# Tuning an antibody Fv against a VapC ribonuclease

The target is a VapC toxin family PIN domain ribonuclease from Gammaproteobacteria: MIYCDTSSLVKLYIIEEHSLWVRETFREQELVTSKVALPEMFSALSRRFDEGTLTESQLQVLKTNILSDWETFTVLDFEELRAAEMVLEHHLRGFDAVHLATALLLQERVEQPVPFSTFDSRLHHAAVAAGLQVLSPEKRPTG

The starting binder is an antibody Fv: VH: QVQLKQSDAELVKPGASVKISCKASGYTFTRSQMHWVKQKPEQGLDWIGYILPASGSTKYNEKFKDKVTLTADKSSSTASMHLNSLTSEDSAVYFCKRQLPFGSYWGQGTTLTVSS VL: DILMTQSHKFMSTSVGDRVSITCKASQDIGFWLAWYQQKPGRSPKVLIYSAALRGTGVPDRFTGSGSGTDFTLTISNVQSEDLTDYFCQQDLLPPYTFGVGTKLELK

The two are predicted to dock like this:
């Protein structure tokens, strides 16, 4: 399983830097995320539509594909107090803190390392500092 | 590990209905889309549709929407395709396919022969 | 619907050669393209997904390239077991259409 924030999940749907790496890395993995990822992904689509980088037909296709895939993801609720602490401790935006807190709670419950995927630099550093194994296209296994 | 076991070949008469089943094992049935594909000799492959086993939600190729009904039974991890009002044009091999964002697993296929 | 065109239904080659099979989409599909191999009487097997990523257990002699509308499956050092059928499929939007296929034959 891999915990994915919105910056990672968006790369499954939009062609951009590292999209092929994401598709290869998430191959045959259970994808885990927070409930907040759905509105965040739709926000990313809305911005691209408003900027003119998506046509209306492309927007509708992507919305449909995201919603159908959403049923196949493991989607977790979040603990708001733990997320609020992550904001202050790591200087994160609110939804980034939700992703970090949710991944940490998942790792505690499954009692094994849960790989974490993000392309946000601040969230990446916070996740490393919090003790998560962070997946990156430029990271090499130490071994 | 991942297996999709399809029901046996069928020989049926025009005007009949048939149900082709696909039993999944080796993965969590509700966490993948189940797709169906038709293959006629010399005409290639046609995508029929998919079902989301968790909700029962479906998407059909418009070409098949009046011919095909897709269902999924979570308790038996079995997806099924019902074809109605069979004609000789429905004679084909039908595949179920577990779809991942980045790969797929195919069943062994079920040959349907519609003959007088 | 997105039309997937494989311009050659048949291609002749020899063992040890390099062959390229093409697929063209009627509109931009980005990298949402898969290549399948199918042997007679068997189900299709994914060779390439996302235009360029090899499926599990697929030999290095199979490479995918292209994006947008023009895609290529290249087989280097063709083996006798490679003399079979190859299909492309777009997986961007339903209906998820296939090319008609290309049969690779011994010259």
């Amino acid at each position: 399983m891999i915990y994915c924030d919105t910056s990672s999940l968006v790369k499954l749907y939009i062609i951009e830097e590292h999209s092929l790496w994401v598709r290869e890395t998430f191959r045959e993995q259970e994808l885990v995320t927070s409930k907040v990822a759905l509105p965040e992904m739709f926000s990313a689509l809305s911005r691209r539509f408003d900027e003119g980088t998506l046509t209306e037909s492309q927007l509708q296709v992507l919305k449909t594909n995201i919603l159908s895939d959403w049923e196949t993801f493991t989607v977790l609720d979040f603990e708001e107090l733990r997320a609020a602490e992550m904001v202050l401790e790591h200087h994160l935006r609110g939804f980034d803190a939700v992703h970090l807190a949710t991944a940490l709670l998942l790792q505690e419950r499954v009692e094994q390392p849960v790989p974490f995927s993000t392309f946000d630099s601040r969230l990446h550093h916070a996740a490393v500092a919090a003790g998560l194994q962070v997946l990156s296209p430029e990271k090499r296994p130490t071994g | 590990q991942v297996q999709l076991k399809q029901s046996d070949a069928e020989l049926v008469k025009p005007g009949a209905s048939v149900k082709i089943s696909c039993k999944a094992s080796g993965y969590t049935f509700t966490r993948s889309q189940m797709h169906w594909v038709k293959q006629k000799p010399e005409q290639g492959l046609d995508w029929i549709g998919y079902i989301l086993p968790a909700s029962g939600s479906t998407k059909y190729n418009e070409k098949f929407k009046d011919k095909v009904t897709l269902t999924a039974d979570k308790s038996s991890s079995t997806a099924s395709m019902h074809l109605n009002s069979l004609t000789s044009e429905d004679s084909a091999v039908y595949f179920c396919k577990r779809q991942l964002p980045f790969g797929s697993y195919w069943g062994q296929g079920t040959t349907l022969t519609v003959s007088s | 619907d997105i039309l997937m065109t494989q311009s050659h239904k048949f291609m002749s080659t020899s063992v040890g050669d390099r062959v390229s099979i093409t697929c063209k989409a009627s509109q931009d599909i980005g990298f949402w393209l898969a290549w399948y191999q199918q042997k007679p009487g068997r189900s299709p097997k994914v060779l390439i997904y996302s235009a360029a990523l090899r499926g599990t257990g697929v030999p290095d002699r199979f490479t995918g390239s292209g994006s947008g509308t023009d895609f290529t499956l290249t087989i280097s050092n063709v083996q006798s077991e490679d003399l079979t059928d190859y299909f492309c499929q777009q997986d961007l939007l339903p209906p998820y259409t296939f090319g008609v296929g290309t049969k690779l034959e011994l010259k």

Numbering runs sequentially along each chain. The light chain meets the target's helical Y13, L20, R23 and V61, along with loop residues I15 and R27. The heavy chain faces a largely polar, acidic surface that includes target E28 in a loop, S68, D69 and E71 on a helix, and T74 on a strand.

All structures and outcomes here are computed predictions, untested by experiment.

## Round 1: Heavy-chain L52F

The heavy-chain L52F swap seems to hurt predicted binding badly. The CDR-H2 leucine rests against target S68 and E71. A larger ring may be hard to accommodate in this design, but the variant cannot be placed reliably, so that remains a guess.

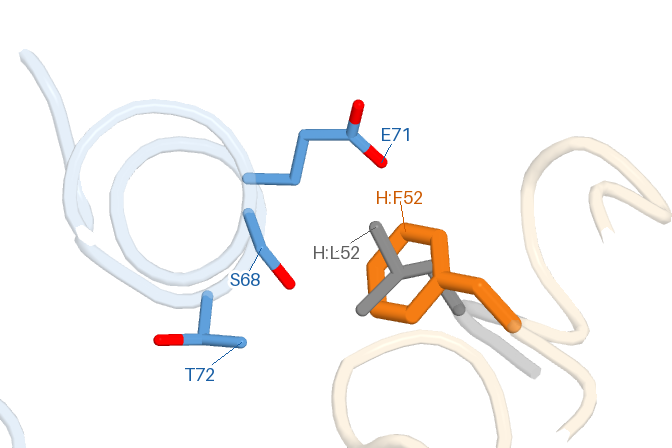
Heavy-chain L52F beside target S68, E71 and T72, with the old side chain gray, the new one orange and target residues blue. Each close-up shows one of several predicted models, with close polar atoms joined by dashes; some don't hold up in repeat predictions, and the text doesn't count them.

## Round 2: Light-chain S50N

Predicted affinity for the light-chain S50N variant goes down sharply. The CDR-L2 serine hydrogen-bonds to target R23, while the variant has no dependable structure. Asparagine is also polar, but its longer amide may not fit where a small hydroxyl does.

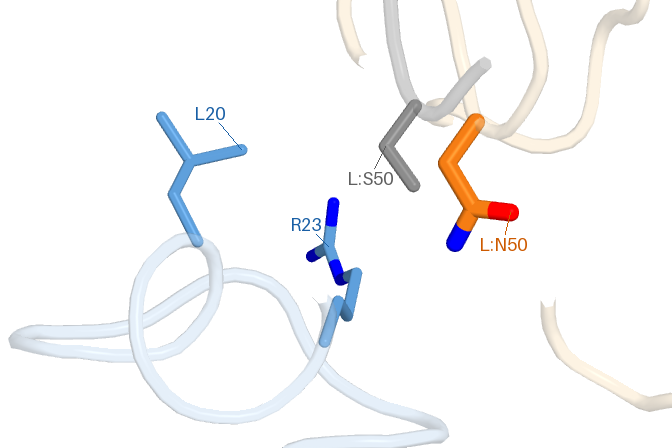
Light-chain S50N beside target L20 and R23.

## Round 3: Light-chain Y49V

For the light-chain Y49V variant, modelled affinity falls relative to the running best, still the starting design. This framework tyrosine lies against target R27 and hydrogen-bonds to it. Valine is short and lacks a hydroxyl, so it plausibly does neither, though its placement is uncertain.

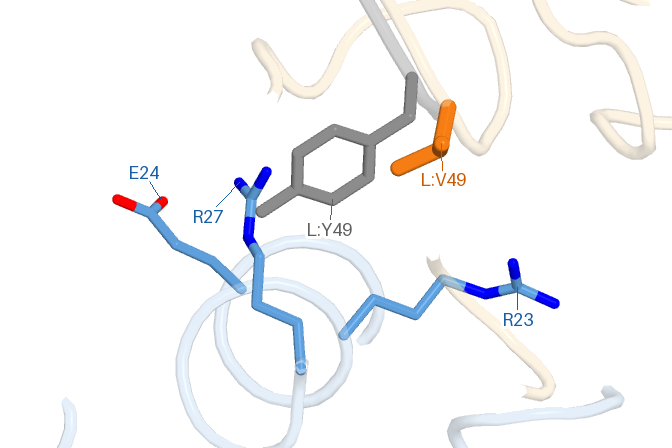
Light-chain Y49V beside target R23, E24 and R27.

## Round 4: Heavy-chain R31K

Owing to heavy-chain R31K, the complex is predicted to strengthen greatly, giving a new running best. The CDR-H1 arginine forms a salt bridge with target E30 and a hydrogen bond to T74. Lysine keeps the hydrogen bond but trades the bridge for packing against target T72.

Elsewhere, heavy-chain L100 and Y105 stop packing against target E28, and light-chain Y49 loses its hydrogen bond to target R27. The slimmer cation may fit better, but the contacts alone do not explain so large a gain.

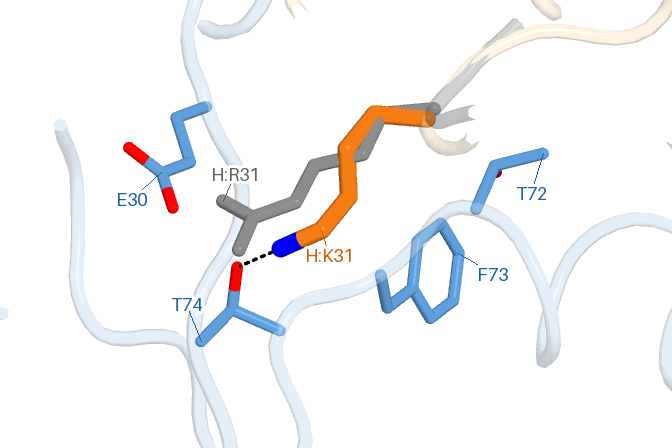
Heavy-chain R31K beside target E30, T72, F73 and T74.

## Round 5: Light-chain F31K/W32Y

Under light-chain F31K/W32Y, computed affinity goes down steeply. In CDR-L1, the phenylalanine covers target I15, S19, L20 and R23, and the tryptophan meets target Y13 and I15. No trustworthy arrangement emerges for the variant. Lysine would bring positive charge to a partly nonpolar patch beside an arginine, a plausible liability, but this round cannot separate the swaps.

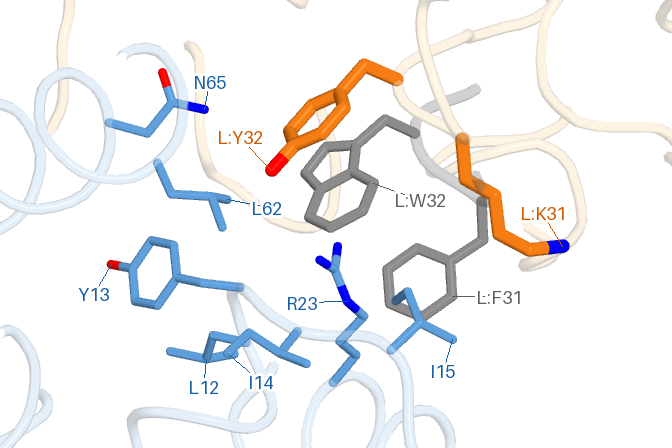
Light-chain F31K/W32Y beside target Y13, I15, R23 and L62.

## Round 6: Light-chain F31L

The light-chain F31L swap seems to do little to predicted binding, and phenylalanine stays. Leucine keeps contact with target I15 and L20 while giving up S19 and R23. Heavy-chain L100 regains target E28, and heavy-chain P101 loses its backbone hydrogen bond to target R23. Covering the nonpolar part of the patch appears to be this position's main job.

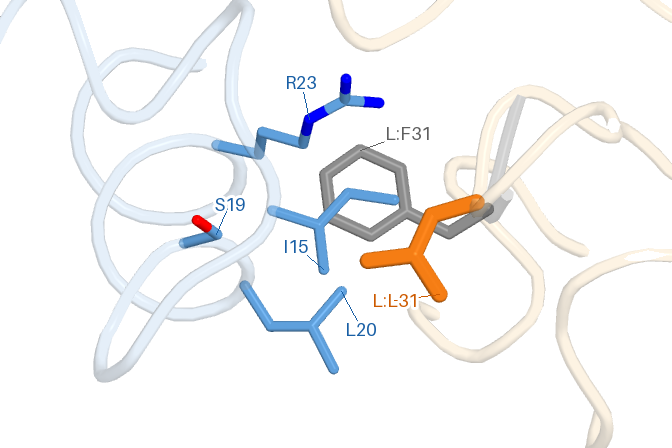
Light-chain F31L beside target I15, S19, L20 and R23.

## Round 7: Light-chain L92F

Predicted affinity for the light-chain L92F variant goes down. The CDR-L3 leucine sits against target V61, and its backbone hydrogen-bonds to target N65. Phenylalanine only grazes those residues and target Q58, suggesting that the rigid ring keeps the loop from settling closely.

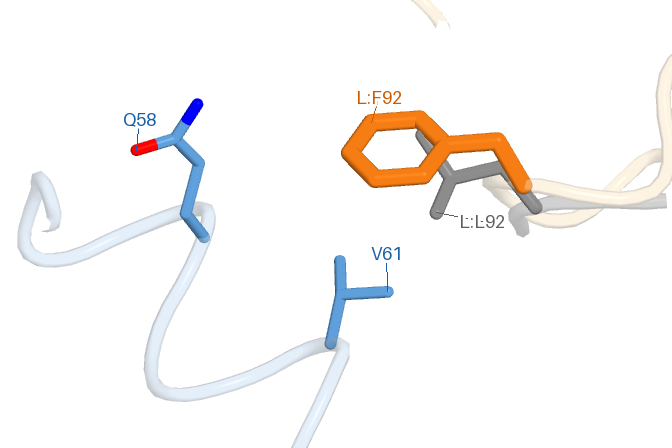
Light-chain L92F beside target Q58 and V61.

## Round 8: Light-chain F31D

For the light-chain F31D variant, expected affinity falls far below the running best. No reliable bound structure shows what replaces the ring's contacts. Aspartate is short and costly to strip of water, so it probably makes a poor cover for target I15 and L20.

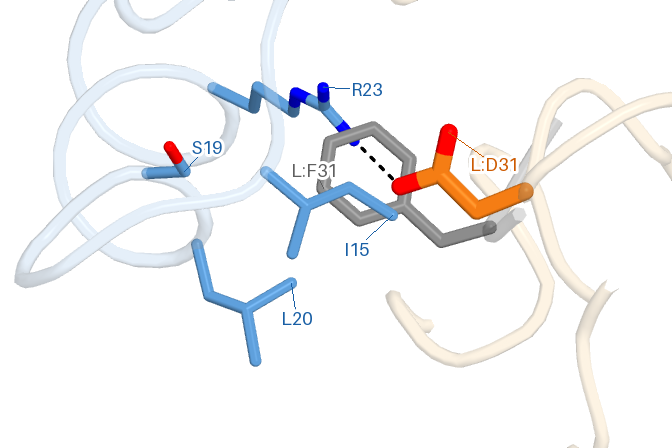
Light-chain F31D beside target I15, S19, L20 and R23.

## Round 9: Light-chain Y49M/S50N

Owing to light-chain Y49M/S50N, the modelled complex weakens greatly. Tyrosine leans on target R27 and serine bonds to target R23, while their replacements cannot be positioned with confidence. S50N alone is very damaging in round 2 and could account for this loss, so methionine's own effect is unknown.

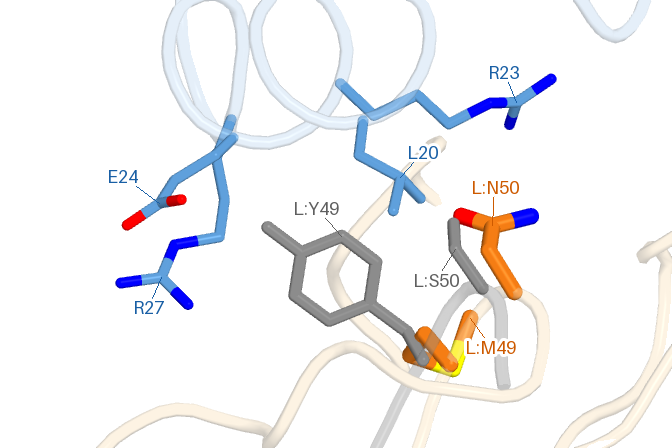
Light-chain Y49M/S50N beside target L20, R23, E24 and R27.

## Round 10: Heavy-chain P101R/light-chain L93D

Under heavy-chain P101R/light-chain L93D, predicted affinity goes up, and both swaps join the running best. The CDR-H3 proline offers a backbone hydrogen bond to target R23. Arginine instead lies against target L31, D69 and F73 and hydrogen-bonds to T72, as suits a long side chain with a polar tip. Heavy-chain L100 and Y105 also regain packing against target E28.

Light-chain D93 touches target V61, as leucine does. The contacts point toward arginine as the source of the gain, but the pair does not isolate it.

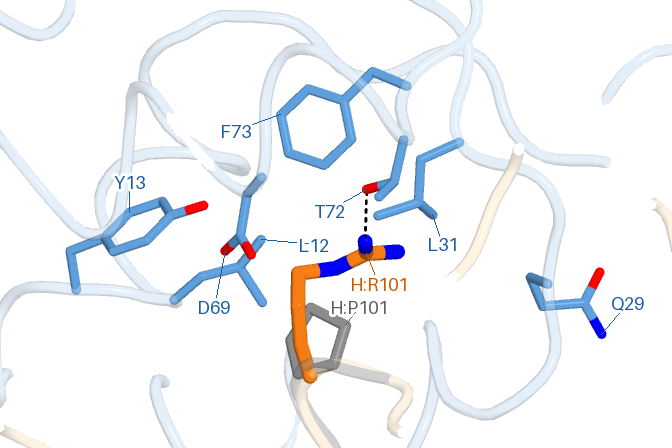
Heavy-chain P101R beside target Q29, L31, D69, T72 and F73.

## Round 11: Light-chain F31D

The light-chain F31D swap, made on the updated running best, seems to hurt predicted binding severely. Aspartate still touches target I15 and forms a salt bridge with R23, but loses S19 and L20. Heavy-chain R101 also shifts, trading its packing against target L31 and D69 and its bond to T72 for a salt bridge with D69. The new charge pairs apparently cannot repay the lost packing.

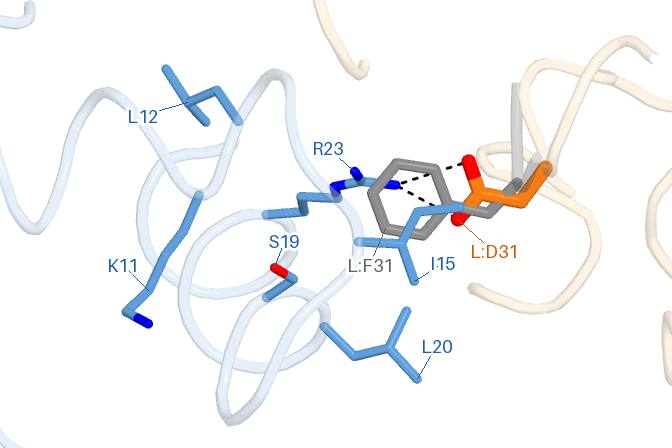
Light-chain F31D beside target K11, L12, I15, S19, L20 and R23.

## Round 12: Heavy-chain G103S

Predicted affinity for the heavy-chain G103S variant goes up, and the swap is carried forward. The CDR-H3 glycine makes no lasting contact, whereas serine nestles against target R27 and hydrogen-bonds to both R27 and E28. Heavy-chain Y105 releases target E28, and heavy-chain L52 leaves target S68. A small hydroxyl, able to donate and accept hydrogen bonds, seems well matched to this charged loop.

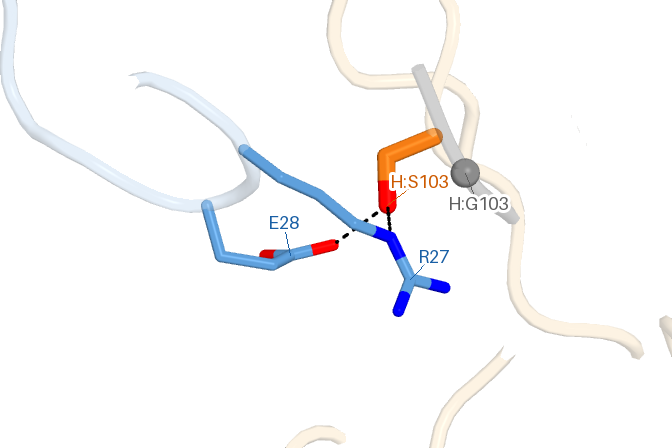
Heavy-chain G103S beside target R27 and E28.

## Round 13: Heavy-chain R101P

For the heavy-chain R101P variant, computed affinity falls relative to the running best. Arginine reaches target L31, D69, T72 and F73, and by now also bonds to the Q29 backbone. Proline merely brushes target R23 and D69. Neighbours gain some contacts and lose others, including the salt bridge from heavy-chain R98 to target E28. Because light-chain D93 stays in place, this reversal supports a contribution from arginine itself.

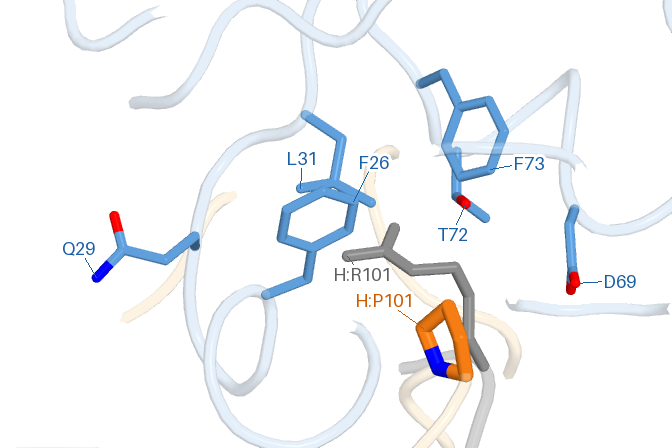
Heavy-chain R101P beside target Q29, L31, D69, T72 and F73.

## Round 14: Light-chain W32Y

With light-chain W32Y, the complex is predicted to stay about as strong as before, and tryptophan is retained. Tryptophan contacts target Y13 and L62. Tyrosine loses L62 but stays against Y13 and hydrogen-bonds to its backbone, which may compensate. This tolerance suggests that light-chain F31K is the main problem in round 5, although the surrounding design differs.

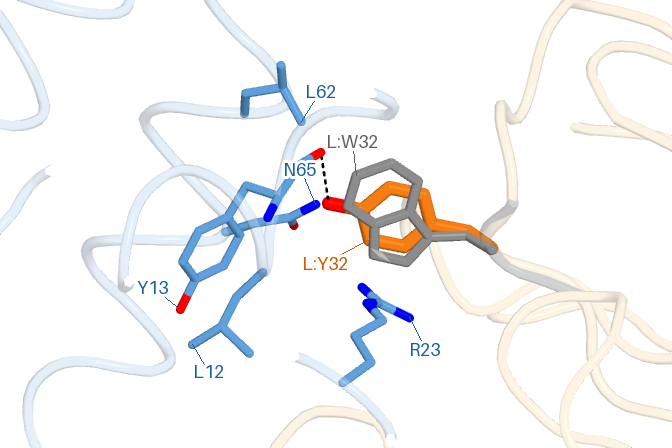
Light-chain W32Y beside target L12, Y13, R23, L62 and N65.

## Round 15: Heavy-chain Q33K/light-chain Y49D

Under heavy-chain Q33K/light-chain Y49D, modelled affinity holds roughly steady, and neither swap is kept. Lysine preserves glutamine's hydrogen bond to target S68 and adds a salt bridge with D69. Aspartate replaces tyrosine's packing against target R27 with a salt bridge.

Meanwhile, heavy-chain R101 loses its packing against target D69, and target R27 loses its packing with heavy-chain F102 and its bond to heavy-chain S103. The new charges may compete for partners that CDR-H3 already engages, or one swap may offset the other.

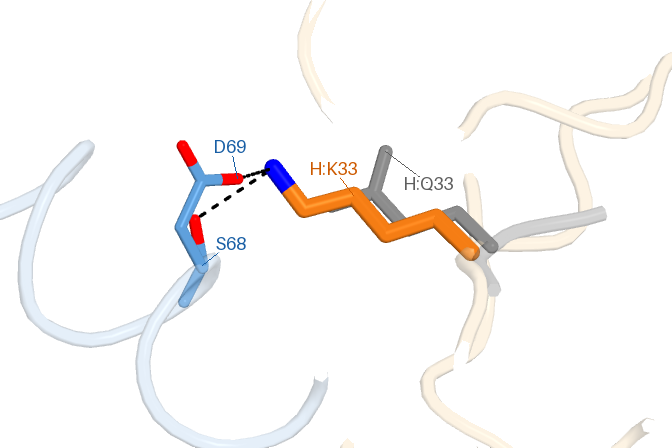
Heavy-chain Q33K beside target S68 and D69.

## Round 16: Heavy-chain L52F

The heavy-chain L52F swap now seems to leave predicted binding about the same, and leucine stays. Here leucine touches only target E71, and phenylalanine adds T72 without evident benefit. The contacts do not explain the contrast with round 1, but a swap's cost can clearly depend on the rest of the design.

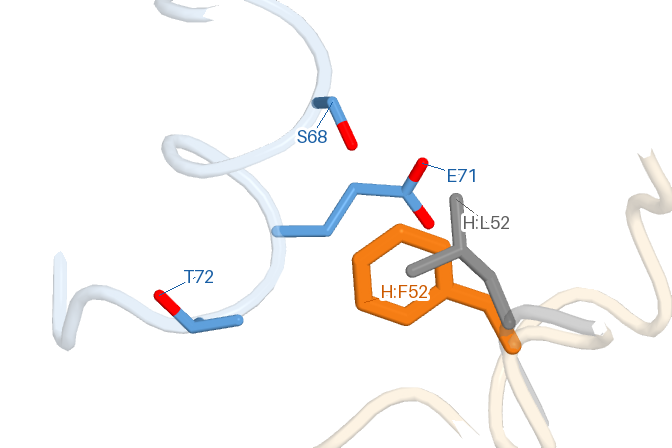
Heavy-chain L52F beside target S68, E71 and T72.

## Round 17: Heavy-chain Q33D/light-chain Y49L

Predicted affinity for the heavy-chain Q33D/light-chain Y49L variant goes down sharply. Aspartate gives up glutamine's bond to target S68 and puts negative charge near target D69. Leucine lacks tyrosine's steady contact with target R27, which also slips away from heavy-chain S103. Repulsion and a looser hold on that arginine probably both contribute, in unknown shares.

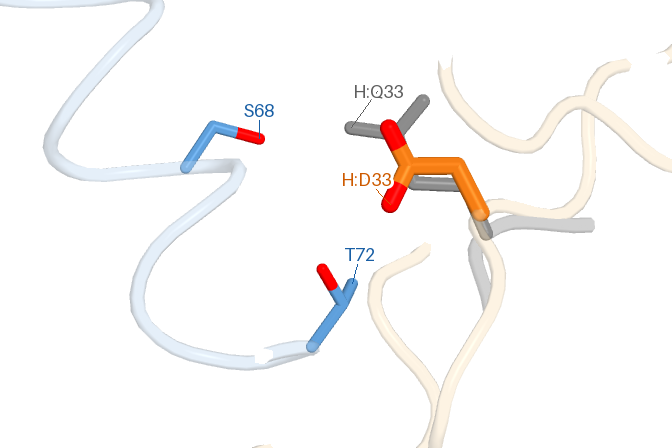
Heavy-chain Q33D beside target S68 and T72.

## The final design and what the target wants

The overall best is the round 12 design, with heavy-chain R31K/P101R/G103S and light-chain L93D. Its interface is modelled with confidence, and its predicted binding is far better than that of the start.

Its sequence is: VH: QVQLKQSDAELVKPGASVKISCKASGYTFTKSQMHWVKQKPEQGLDWIGYILPASGSTKYNEKFKDKVTLTADKSSSTASMHLNSLTSEDSAVYFCKRQLRFSSYWGQGTTLTVSS VL: DILMTQSHKFMSTSVGDRVSITCKASQDIGFWLAWYQQKPGRSPKVLIYSAALRGTGVPDRFTGSGSGTDFTLTISNVQSEDLTDYFCQQDLDPPYTFGVGTKLELK

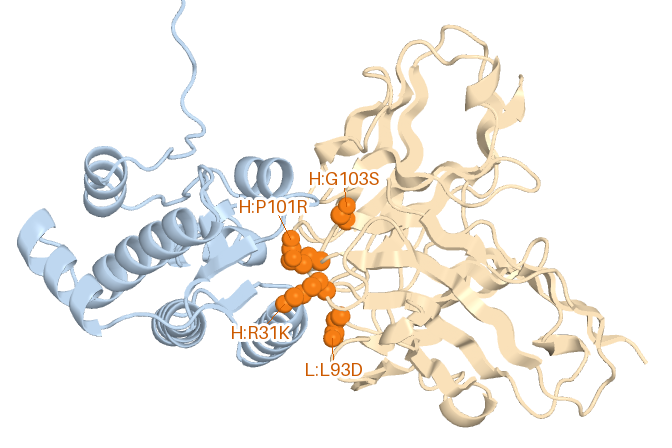
The final complex, with the target pale blue, the binder pale orange and side chains that differ from the start as orange spheres.

On the heavy chain, the predictions favor lysine at 31 against target T72, a long arginine at 101 reaching target L31 and F73, and a small hydroxyl at 103 for target R27 and E28. Heavy-chain position 33 suits a hydrogen-bond donor for target S68, and an acid there is suspect beside target D69.

On the light chain, they favor phenylalanine or leucine at 31 over target I15 and L20, and an aromatic ring at 32 against target Y13. They also favor keeping light-chain Y49, S50 and L92, which meet target R27, R23 and V61 respectively. The separate value of light-chain D93 is untested.

The predictions argue against charge at light-chain 31, valine at 49, and the larger asparagine at 50 or phenylalanine at 92. Above all, they favor preserving close packing and well-placed hydrogen bonds over trading them for extra salt bridges.